# Substitutions in a minibinder against phenol hydroxylase

The target was phenol hydroxylase from Gammaproteobacteria, possibly a single domain of it.

Target sequence: MGQRQTHDCYVHVTNRRADGFVEFDFSFGDADLYIEMILPEAAFEEFCTHNDAARISPEQAARWEAERQKWREGGL

Starting binder: PPLTRRQRRIFDRILQLLREVMRDMGKSEAFINAIISSIERKVAEAEDPKRSAIRHTLILIRLLKRNTDNPKAEEASRELRKLINS

The two are predicted to dock like this:
């Protein structure tokens, strides 16, 4: 019944847009590196379920924000 | 400005390589399609599509290289340098 062994995937919702899209950060693996994603609400829910994605903790959110600030200052 | 025809071809080649890397890692087609379609939408909505294409593919390449030693990720990096210089 349960298939969950580990949570290798994490999400952090950054914006739920009025047009029905969800903007979020997504990571898999053990890295603090995340990608910025956008999906319609239903697709976001399916993505999270399919990947058994966990929401990040407040501590993890703080680390991602600190990392985002470092990259913002360094630019791309 | 919109991506030029050459820039679009390079970007599409990068995305195809990254699909293959994720597939070789055992990711489902649903997972791969969600990530790739998200990048395509970000680029389509961007004020600067070239900058957006570079940023989003660079970050994905970096994430994948932390998780696999697939030579297709290195090939994607080489294609990305062509996009940057285009």
């Amino acid at each position: 019944m349960g298939q969950r062994q580990t949570h290798d995937c994490y999400v952090h919702v950054t914006n739920r847009r009025a047009d029905g899209f969800v903007e979020f950060d997504f990571s898999f693996g053990d890295a603090d590196l995340y990608i910025e994603m956008i999906l319609p609400e239903a697709a976001f829910e399916e993505f999270c379920t399919h990947n058994d994605a966990a929401r990040i903790s407040p501590e993890q959110a703080a680390r991602w924000e600190a990392e985002r600030q470092k990259w913002r200052e360094g630019g791309l | 400005p919109p991506l030029t025809r050459r820039q679009r071809r390079i970007f599409d080649r990068i995305l195809q390589l990254l699909r293959e890397v994720m597939r070789d890692m055992g990711k489902s087609e649903a997972f791969i399609n969600a990530i790739i379609s998200s990048i395509e939408r970000k680029v389509a909505e961007a004020e600067d599509p070239k900058r957006s294409a570079i940023r989003h593919t660079l970050i994905l390449i970096r994430l994948l290289k932390r998780n696999t030693d697939n030579p297709k990720a290195e090939e994607a990096s080489r294609e990305l340098r062509k996009l940057i210089n285009s």

All structures and binding outcomes described here are computational predictions, and none was measured.

## Ile35 to Thr

The binder's Ile35, in helix 2, packed against the target's Ile35 and Met37. Replacing it with Thr lowered predicted affinity. The smaller, more polar side chain only grazed those residues, which suggests that this greasy patch of strand needs fuller nonpolar cover. The starting design remained the current lead.

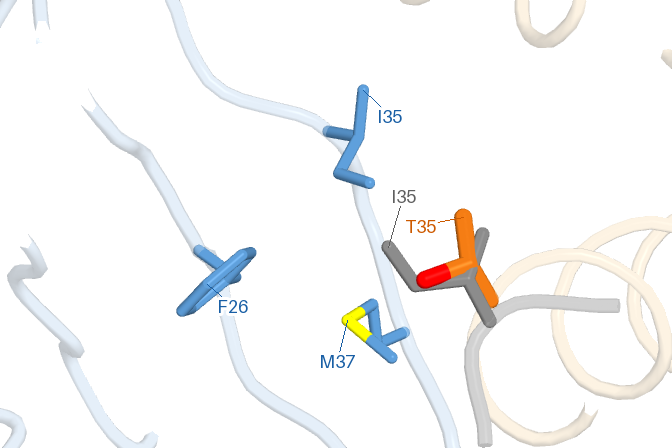
Binder Ile35 to Thr near target Phe26, Ile35 and Met37, with the old side chain gray, the new one orange and target residues blue. These views use one predicted model apiece and draw its polar contacts as dashes; the text counts only contacts that most of the models share.

## Arg55 to Tyr and Asn67 to Leu

In the binder's helix 3, Arg55 formed a salt bridge with target Glu36, and Asn67 lay against target Phe28. With Tyr and Leu in their places, the variant was more likely to bind, by the model, and became the current lead.

Tyr55 hydrogen-bonded to Glu36 and packed on both it and target Trp71, while Leu67 covered target Phe28 and Gly29. Elsewhere, binder Ile35 reached Phe28 and binder Lys42 paired with target Glu23. Added nonpolar contact plausibly helped, but this variant alone could not show which substitution mattered.

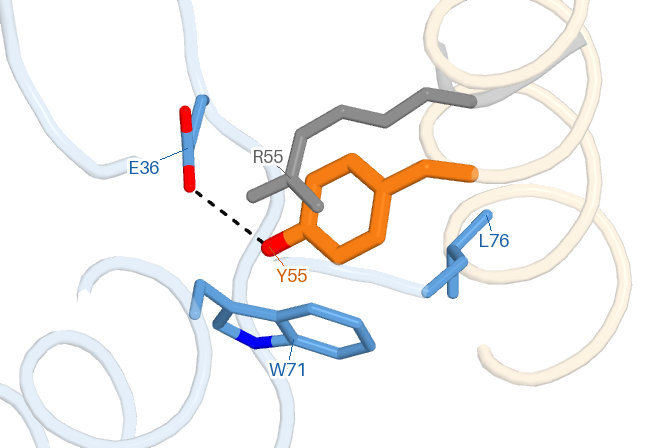
Binder Arg55 to Tyr, with target Glu36, Trp71 and Leu76.

## Leu64 to Val

Binder Leu64, in helix 3, had packed on target Phe28 in the starting design. Shortening it to Val left predicted affinity about the same. Val64 made no lasting target contact, so this position seemed dispensable, perhaps because other binder residues also covered Phe28. The current lead was kept.

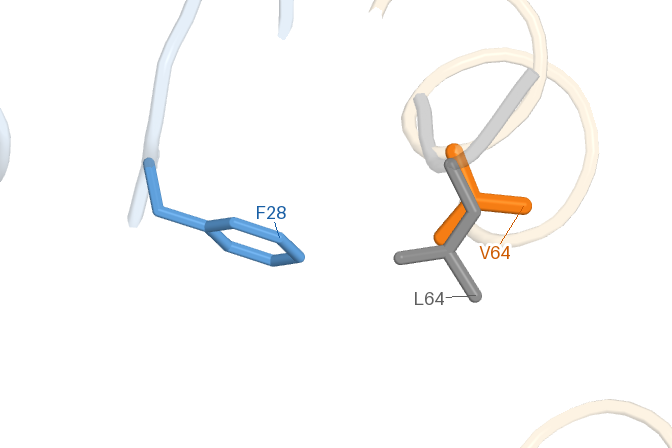
Binder Leu64 to Val, beside target Phe28.

## Gln16 to Glu

Gln16, in the binder's helix 1, had no regular contact with the target. The variant with Glu was about as likely to bind, by the model, and was not carried forward. Glu16 also stayed clear of the target, so its charge presumably had little to attract or repel there.

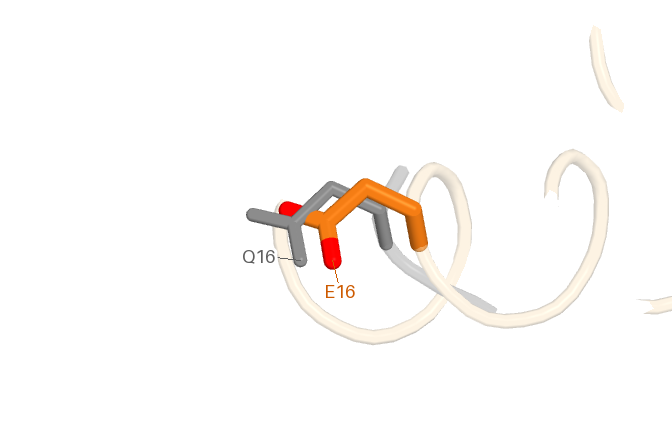
Binder Gln16 to Glu, with no target residue near enough to draw.

## Tyr55 to Val and Arg66 to Val

Binder Tyr55 engaged target Glu36 and Trp71, while Arg66, also in helix 3, formed a salt bridge with target Asp30 and rested on Leu33. Changing both to Val made little difference to predicted affinity, and the current lead stood.

Val55 lost steady contact, and Val66 only brushed target Ala31. Binder Leu58 and Arg62 now packed on Trp71, which may have compensated. Neither the hydrogen bond to Glu36 nor the salt bridge to Asp30 appeared essential.

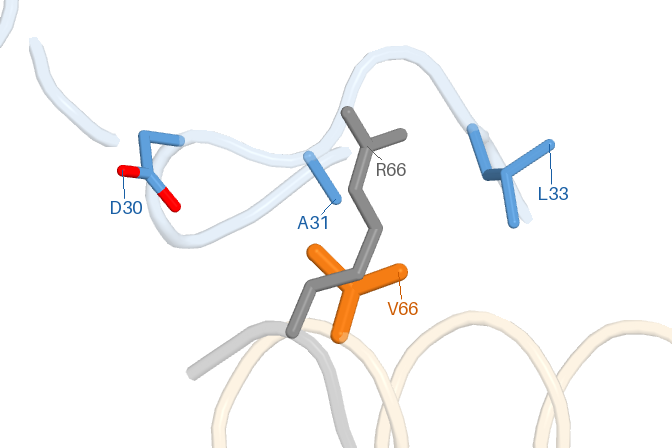
Binder Arg66 to Val, with target Asp30, Ala31 and Leu33.

## Leu18 to Asn

Binder Leu18 sat in helix 1 without steady target contact. Predicted affinity was essentially unchanged with Asn, which likewise stayed out of the interface. Any effect of this polar substitution would more likely concern the binder's own fold. It was not retained.

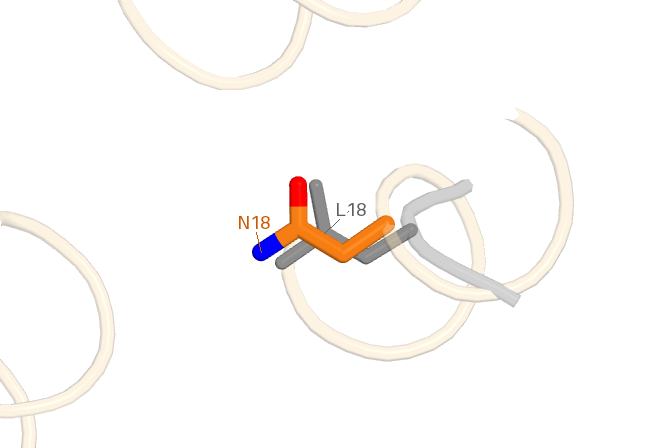
Binder Leu18 to Asn, with no target residue within drawing range.

## Phe31 to Tyr and Arg51 to Ala

Phe31, in the binder's helix 2, nestled among target Phe26, Phe28, Phe47 and Asn51. Binder Arg51 packed on target Leu76 and hydrogen-bonded to its backbone. When they became Tyr and Ala, respectively, predicted affinity decreased, so both substitutions were dropped.

Tyr31 kept its other partners but lost Phe28, as did binder Lys27 and Ile35, and Ala51 had no consistent contact. A hydroxyl may fit poorly in this aromatic cluster, but losing the grip on Leu76 could also explain the result.

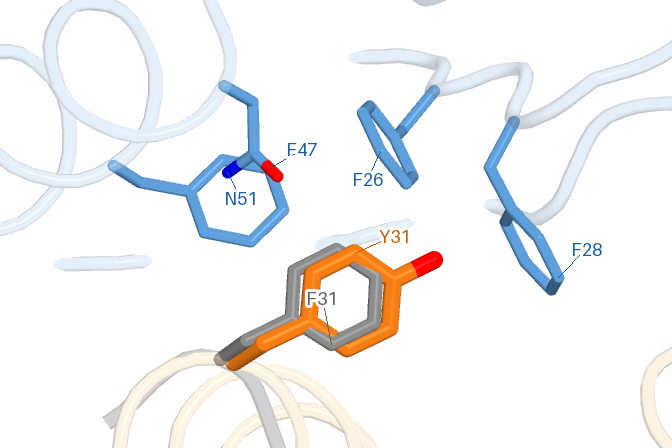
Binder Phe31 to Tyr, among target Phe26, Phe28, Phe47 and Asn51.

## Tyr55 to Arg

This substitution exchanged binder Tyr55, with its contacts to target Glu36 and Trp71, for the original Arg. Predicted affinity held roughly steady, and the current lead kept Tyr.

Arg55 restored the salt bridge with Glu36 and also lay on Trp71. Because this variant differed from the starting design only by Leu67, it pointed to Asn67 to Leu as the main source of the earlier gain.

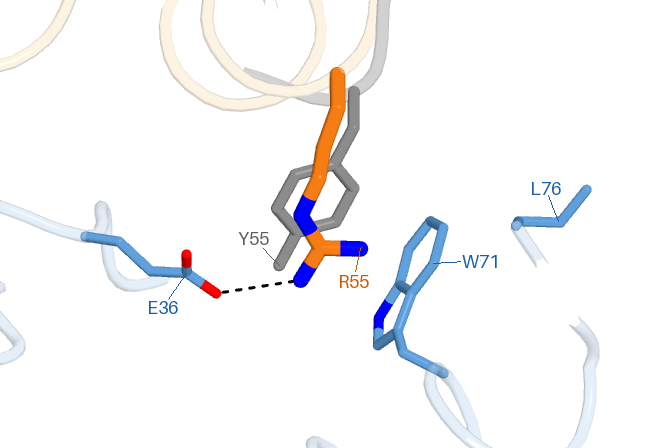
Binder Tyr55 to Arg, with target Glu36, Trp71 and Leu76.

## Leu63 to Met

Binder Leu63, in helix 3, packed against target Phe28 and Leu33. By the model, Met left the binder about as likely to bind. It kept both contacts and extended to target Tyr34 and Ile35. Either nonpolar side chain apparently served this patch, and touching more residues brought no clear benefit. Leu stayed.

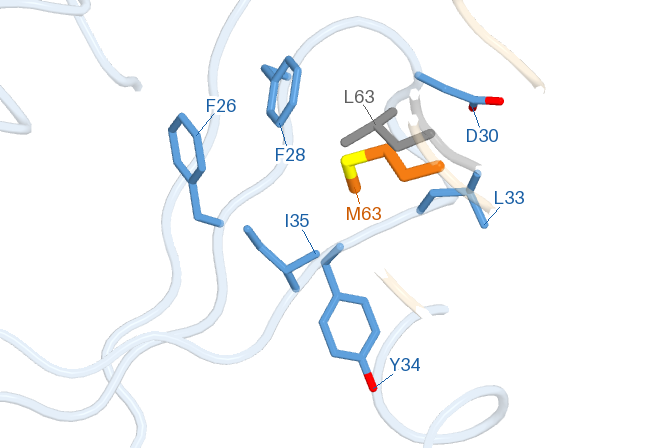
Binder Leu63 to Met, with target Phe26, Phe28, Asp30, Leu33, Tyr34 and Ile35.

## Phe31 to Met and Leu67 to Gln

Binder Phe31 occupied the target's aromatic cluster, and Leu67 covered target Phe28 and Gly29. With Met31 and Gln67 together, predicted affinity was similar, and neither was adopted.

Met31 retained only target Phe26 and Asn51. Gln67 kept Leu's contacts and added a hydrogen bond to the backbone of Phe28. A loss at one position may have offset a gain at the other, or both may simply have been tolerated.

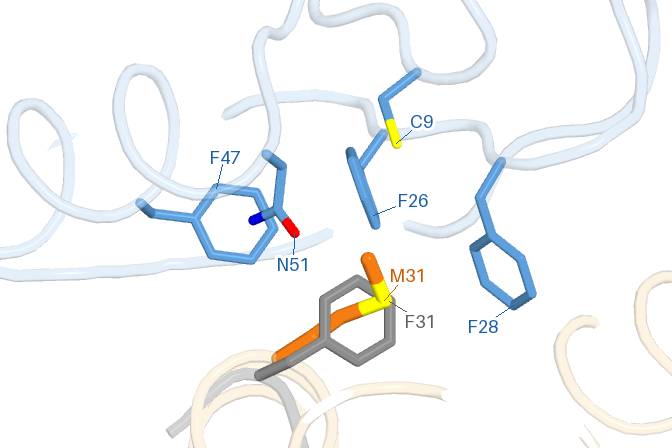
Binder Phe31 to Met, with target Cys9, Phe26, Phe28, Phe47 and Asn51.

## Lys27 to Val and Ser38 to Trp

Lys27, in a binder loop, leaned on target Phe28. Binder Ser38, in helix 2, touched target Met37 and hydrogen-bonded to the backbone of Ile38. The variant with Val27 and Trp38 was far less likely to bind, by the model, and was discarded.

No reliable bound arrangement emerged, so new contacts could not be assigned. Trp may have been too bulky where Ser approached the target's strand so closely, though Val27 could have contributed.

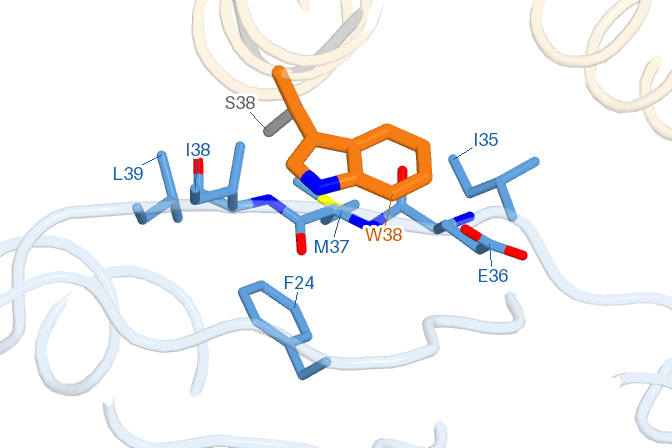
Binder Ser38 to Trp, laid onto the earlier design's pose beside target Phe24, Ile35, Glu36, Met37, Ile38 and Leu39.

## Lys27 to Ala and Leu67 to Val

Both binder Lys27 and Leu67 packed on target Phe28, with Leu67 also reaching Gly29. Predicted affinity was lower with Ala27 and Val67, leaving the current lead in place.

Ala27 fell out of contact, Val67 scarcely reached Phe28, and binder Ile35 lost it too. Uncovering this ring probably caused the decrease, although the substitutions could not be judged separately. The result fitted a need for reach at position 67, which Leu and Gln both supplied.

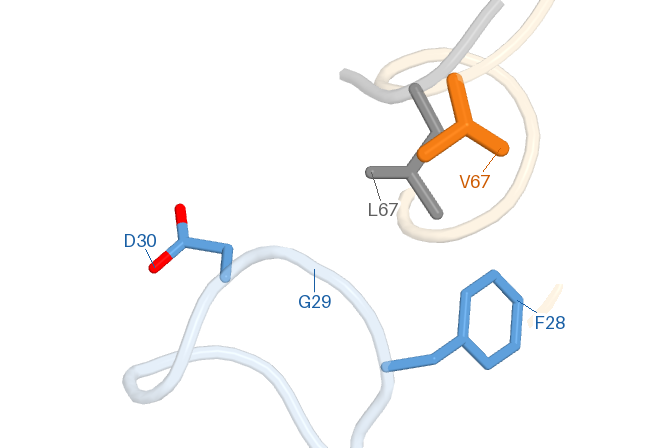
Binder Leu67 to Val, with target Phe28, Gly29 and Asp30.

## Tyr55 to His

Binder Tyr55, hydrogen-bonded to target Glu36 and packed on Trp71, was replaced with His. There was no clear change in predicted affinity, so Tyr remained. The smaller ring preserved both interactions. Alongside the Arg and Val variants, this suggested a permissive position.

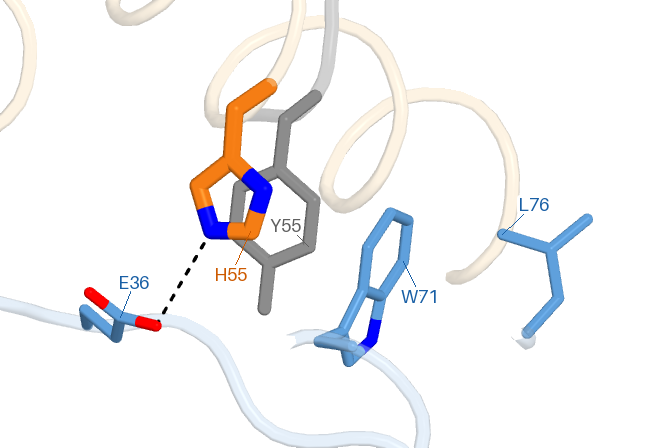
Binder Tyr55 to His, with target Glu36, Trp71 and Leu76.

## Ile59 to Leu

Binder Ile59, in helix 3, packed against target Ile35. With Leu there, predicted affinity increased greatly, and this variant became the current lead.

Leu59 touched the same target residue, so its own contacts did not explain the gain. Along the helix, however, binder Arg51 hydrogen-bonded to the backbone of target Trp71, Leu58 packed on Trp71, and Arg62 formed a salt bridge with target Glu67. Leu branches farther from the backbone than Ile and generally suits helices better, so it may have let helix 3 settle more snugly.

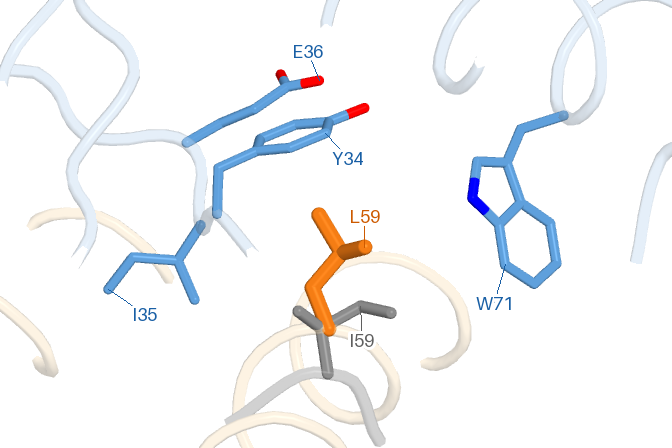
Binder Ile59 to Leu, with target Tyr34, Ile35, Glu36 and Trp71.

## Leu63 to Asp and Arg66 to Tyr

Binder Leu63 lay on target Phe28 and Leu33, while Arg66 touched Leu33 and formed a salt bridge with target Asp30. Introducing Asp63 and Tyr66 sharply decreased predicted affinity, and the current lead was unchanged.

Asp63 sat against the same nonpolar residues, and Tyr66 kept only Leu33. Burying a charge on this greasy patch was the likelier problem, since an earlier variant had tolerated losing the Asp30 salt bridge. A penalty from Tyr66 could not be excluded.

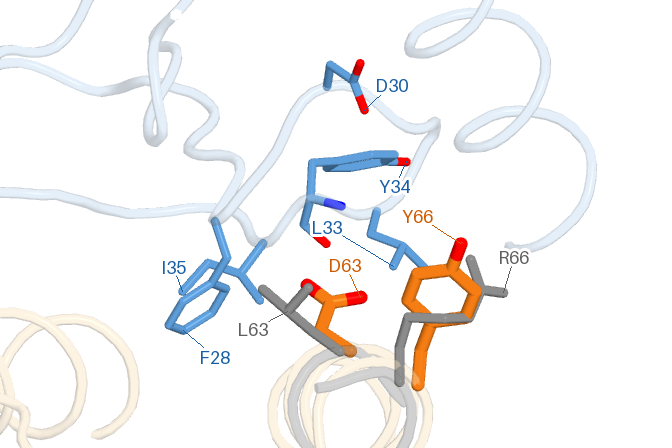
Binder Leu63 to Asp and Arg66 to Tyr, with target Phe28, Asp30, Leu33, Tyr34 and Ile35.

## Arg41 to Leu and Ile54 to Phe

Arg41, in the binder's helix 2, packed on target Phe21 and Ile38, and Ile54, in helix 3, touched target Leu76. Changing them to Leu and Phe, respectively, left predicted affinity near that of the current lead. Each new side chain kept its predecessor's partners, so extra hydrophobicity seemed to offer little here. Neither was kept.

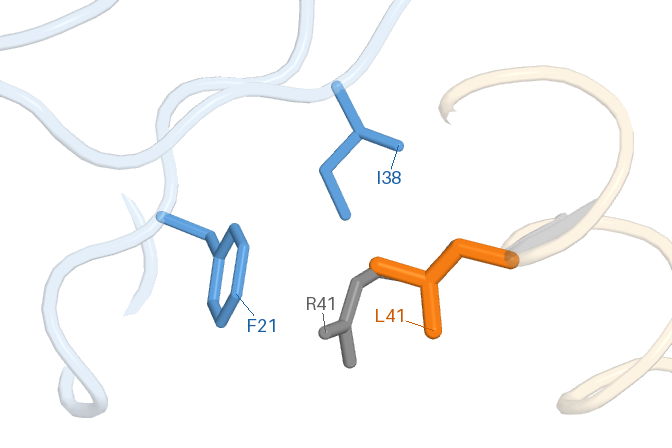
Binder Arg41 to Leu, with target Phe21 and Ile38.

## Arg41 to Ala

Binder Arg41, resting on target Phe21 and Ile38, was next trimmed to Ala. The model found this variant about as likely to bind. Ala41 lost Phe21 and only skimmed Ile38, implying that this packing contributed little. The current lead retained Arg.

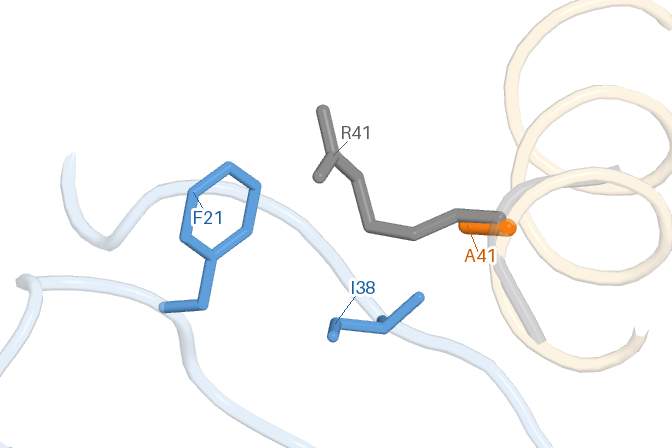
Binder Arg41 to Ala, with target Phe21 and Ile38.

## Ser38 to Lys

Binder Ser38 packed on target Met37 and hydrogen-bonded to the backbone of target Ile38. Predicted affinity was much lower with Lys, so Ser was kept.

Lys38 touched both residues but lacked the hydrogen bond. Binder Ala34 also lost target Leu39, and binder Arg41 lost Ile38. The long, charged side chain probably disturbed the close fit of helix 2 against the strand. This single substitution supported the earlier suspicion that Trp was too large here.

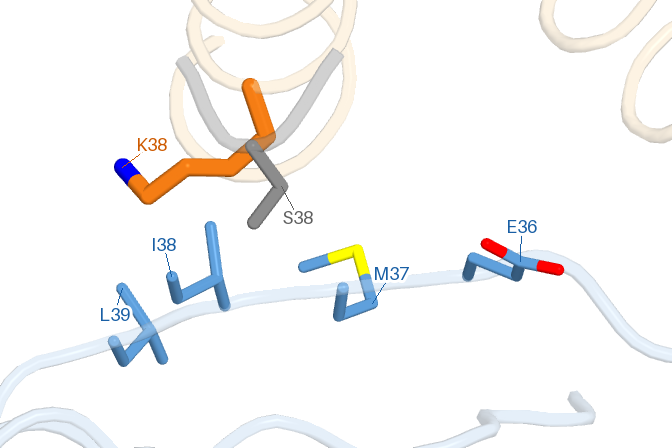
Binder Ser38 to Lys, with target Glu36, Met37, Ile38 and Leu39.

## His56 to Asn

Binder His56, in helix 3, rested against target Glu36. Predicted affinity hardly moved with Asn. The new side chain made only a glancing contact with Glu36, suggesting that this packing was of minor importance. The substitution was not carried forward.

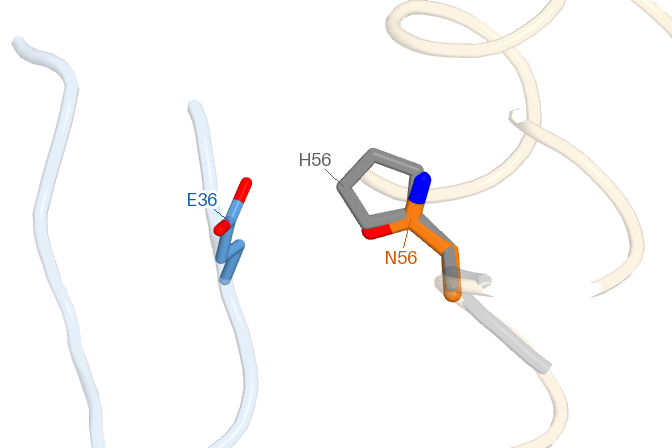
Binder His56 to Asn, beside target Glu36.

## The final design

The best design combined Arg55 to Tyr, Ile59 to Leu and Asn67 to Leu. Its predicted affinity was much higher than that of the starting design, and its interface was modelled with confidence.

Final binder: PPLTRRQRRIFDRILQLLREVMRDMGKSEAFINAIISSIERKVAEAEDPKRSAIYHTLLLIRLLKRLTDNPKAEEASRELRKLINS

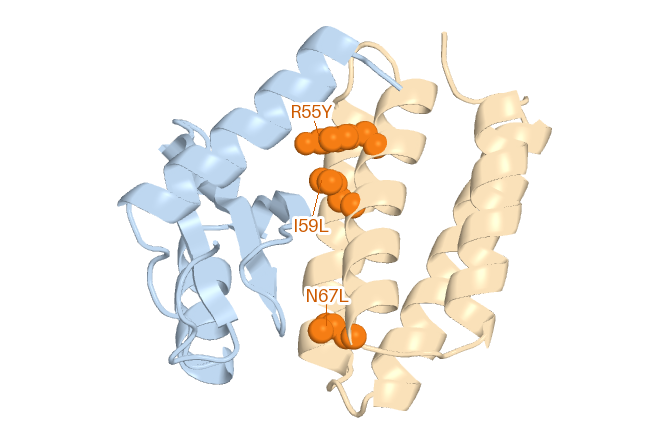
The final complex, with the target pale blue, the binder pale orange and side chains that differ from the start as orange spheres.

## What this target wants from a binder

The predictions favored nonpolar cover, from binder helices 2 and 3, over the target's Phe28, Leu33, Ile35 and Met37. In the binder, that meant Ile rather than Thr at position 35, Leu rather than Ile at 59, and Leu or Met at 63. Position 67 did well with a side chain able to span target Phe28 and Gly29, namely Leu or, in a paired substitution, Gln. Position 38 favored a small Ser that hydrogen-bonded to the backbone of target Ile38. Binder Phe31 filled the aromatic cluster, although Met was tolerated alongside Gln67.

Binder positions 16, 18, 41, 54, 55, 56 and 64 accepted the substitutions tried. The salt bridge from binder Lys42 to target Glu23 came and went without tracking the outcome.

The predictions argued most clearly against a long or bulky residue at binder position 38 and against Thr at 35. On the weaker evidence of paired substitutions, they also disfavored a negative charge at 63, shortening 27 and 67 together, and combining Tyr31 with Ala51.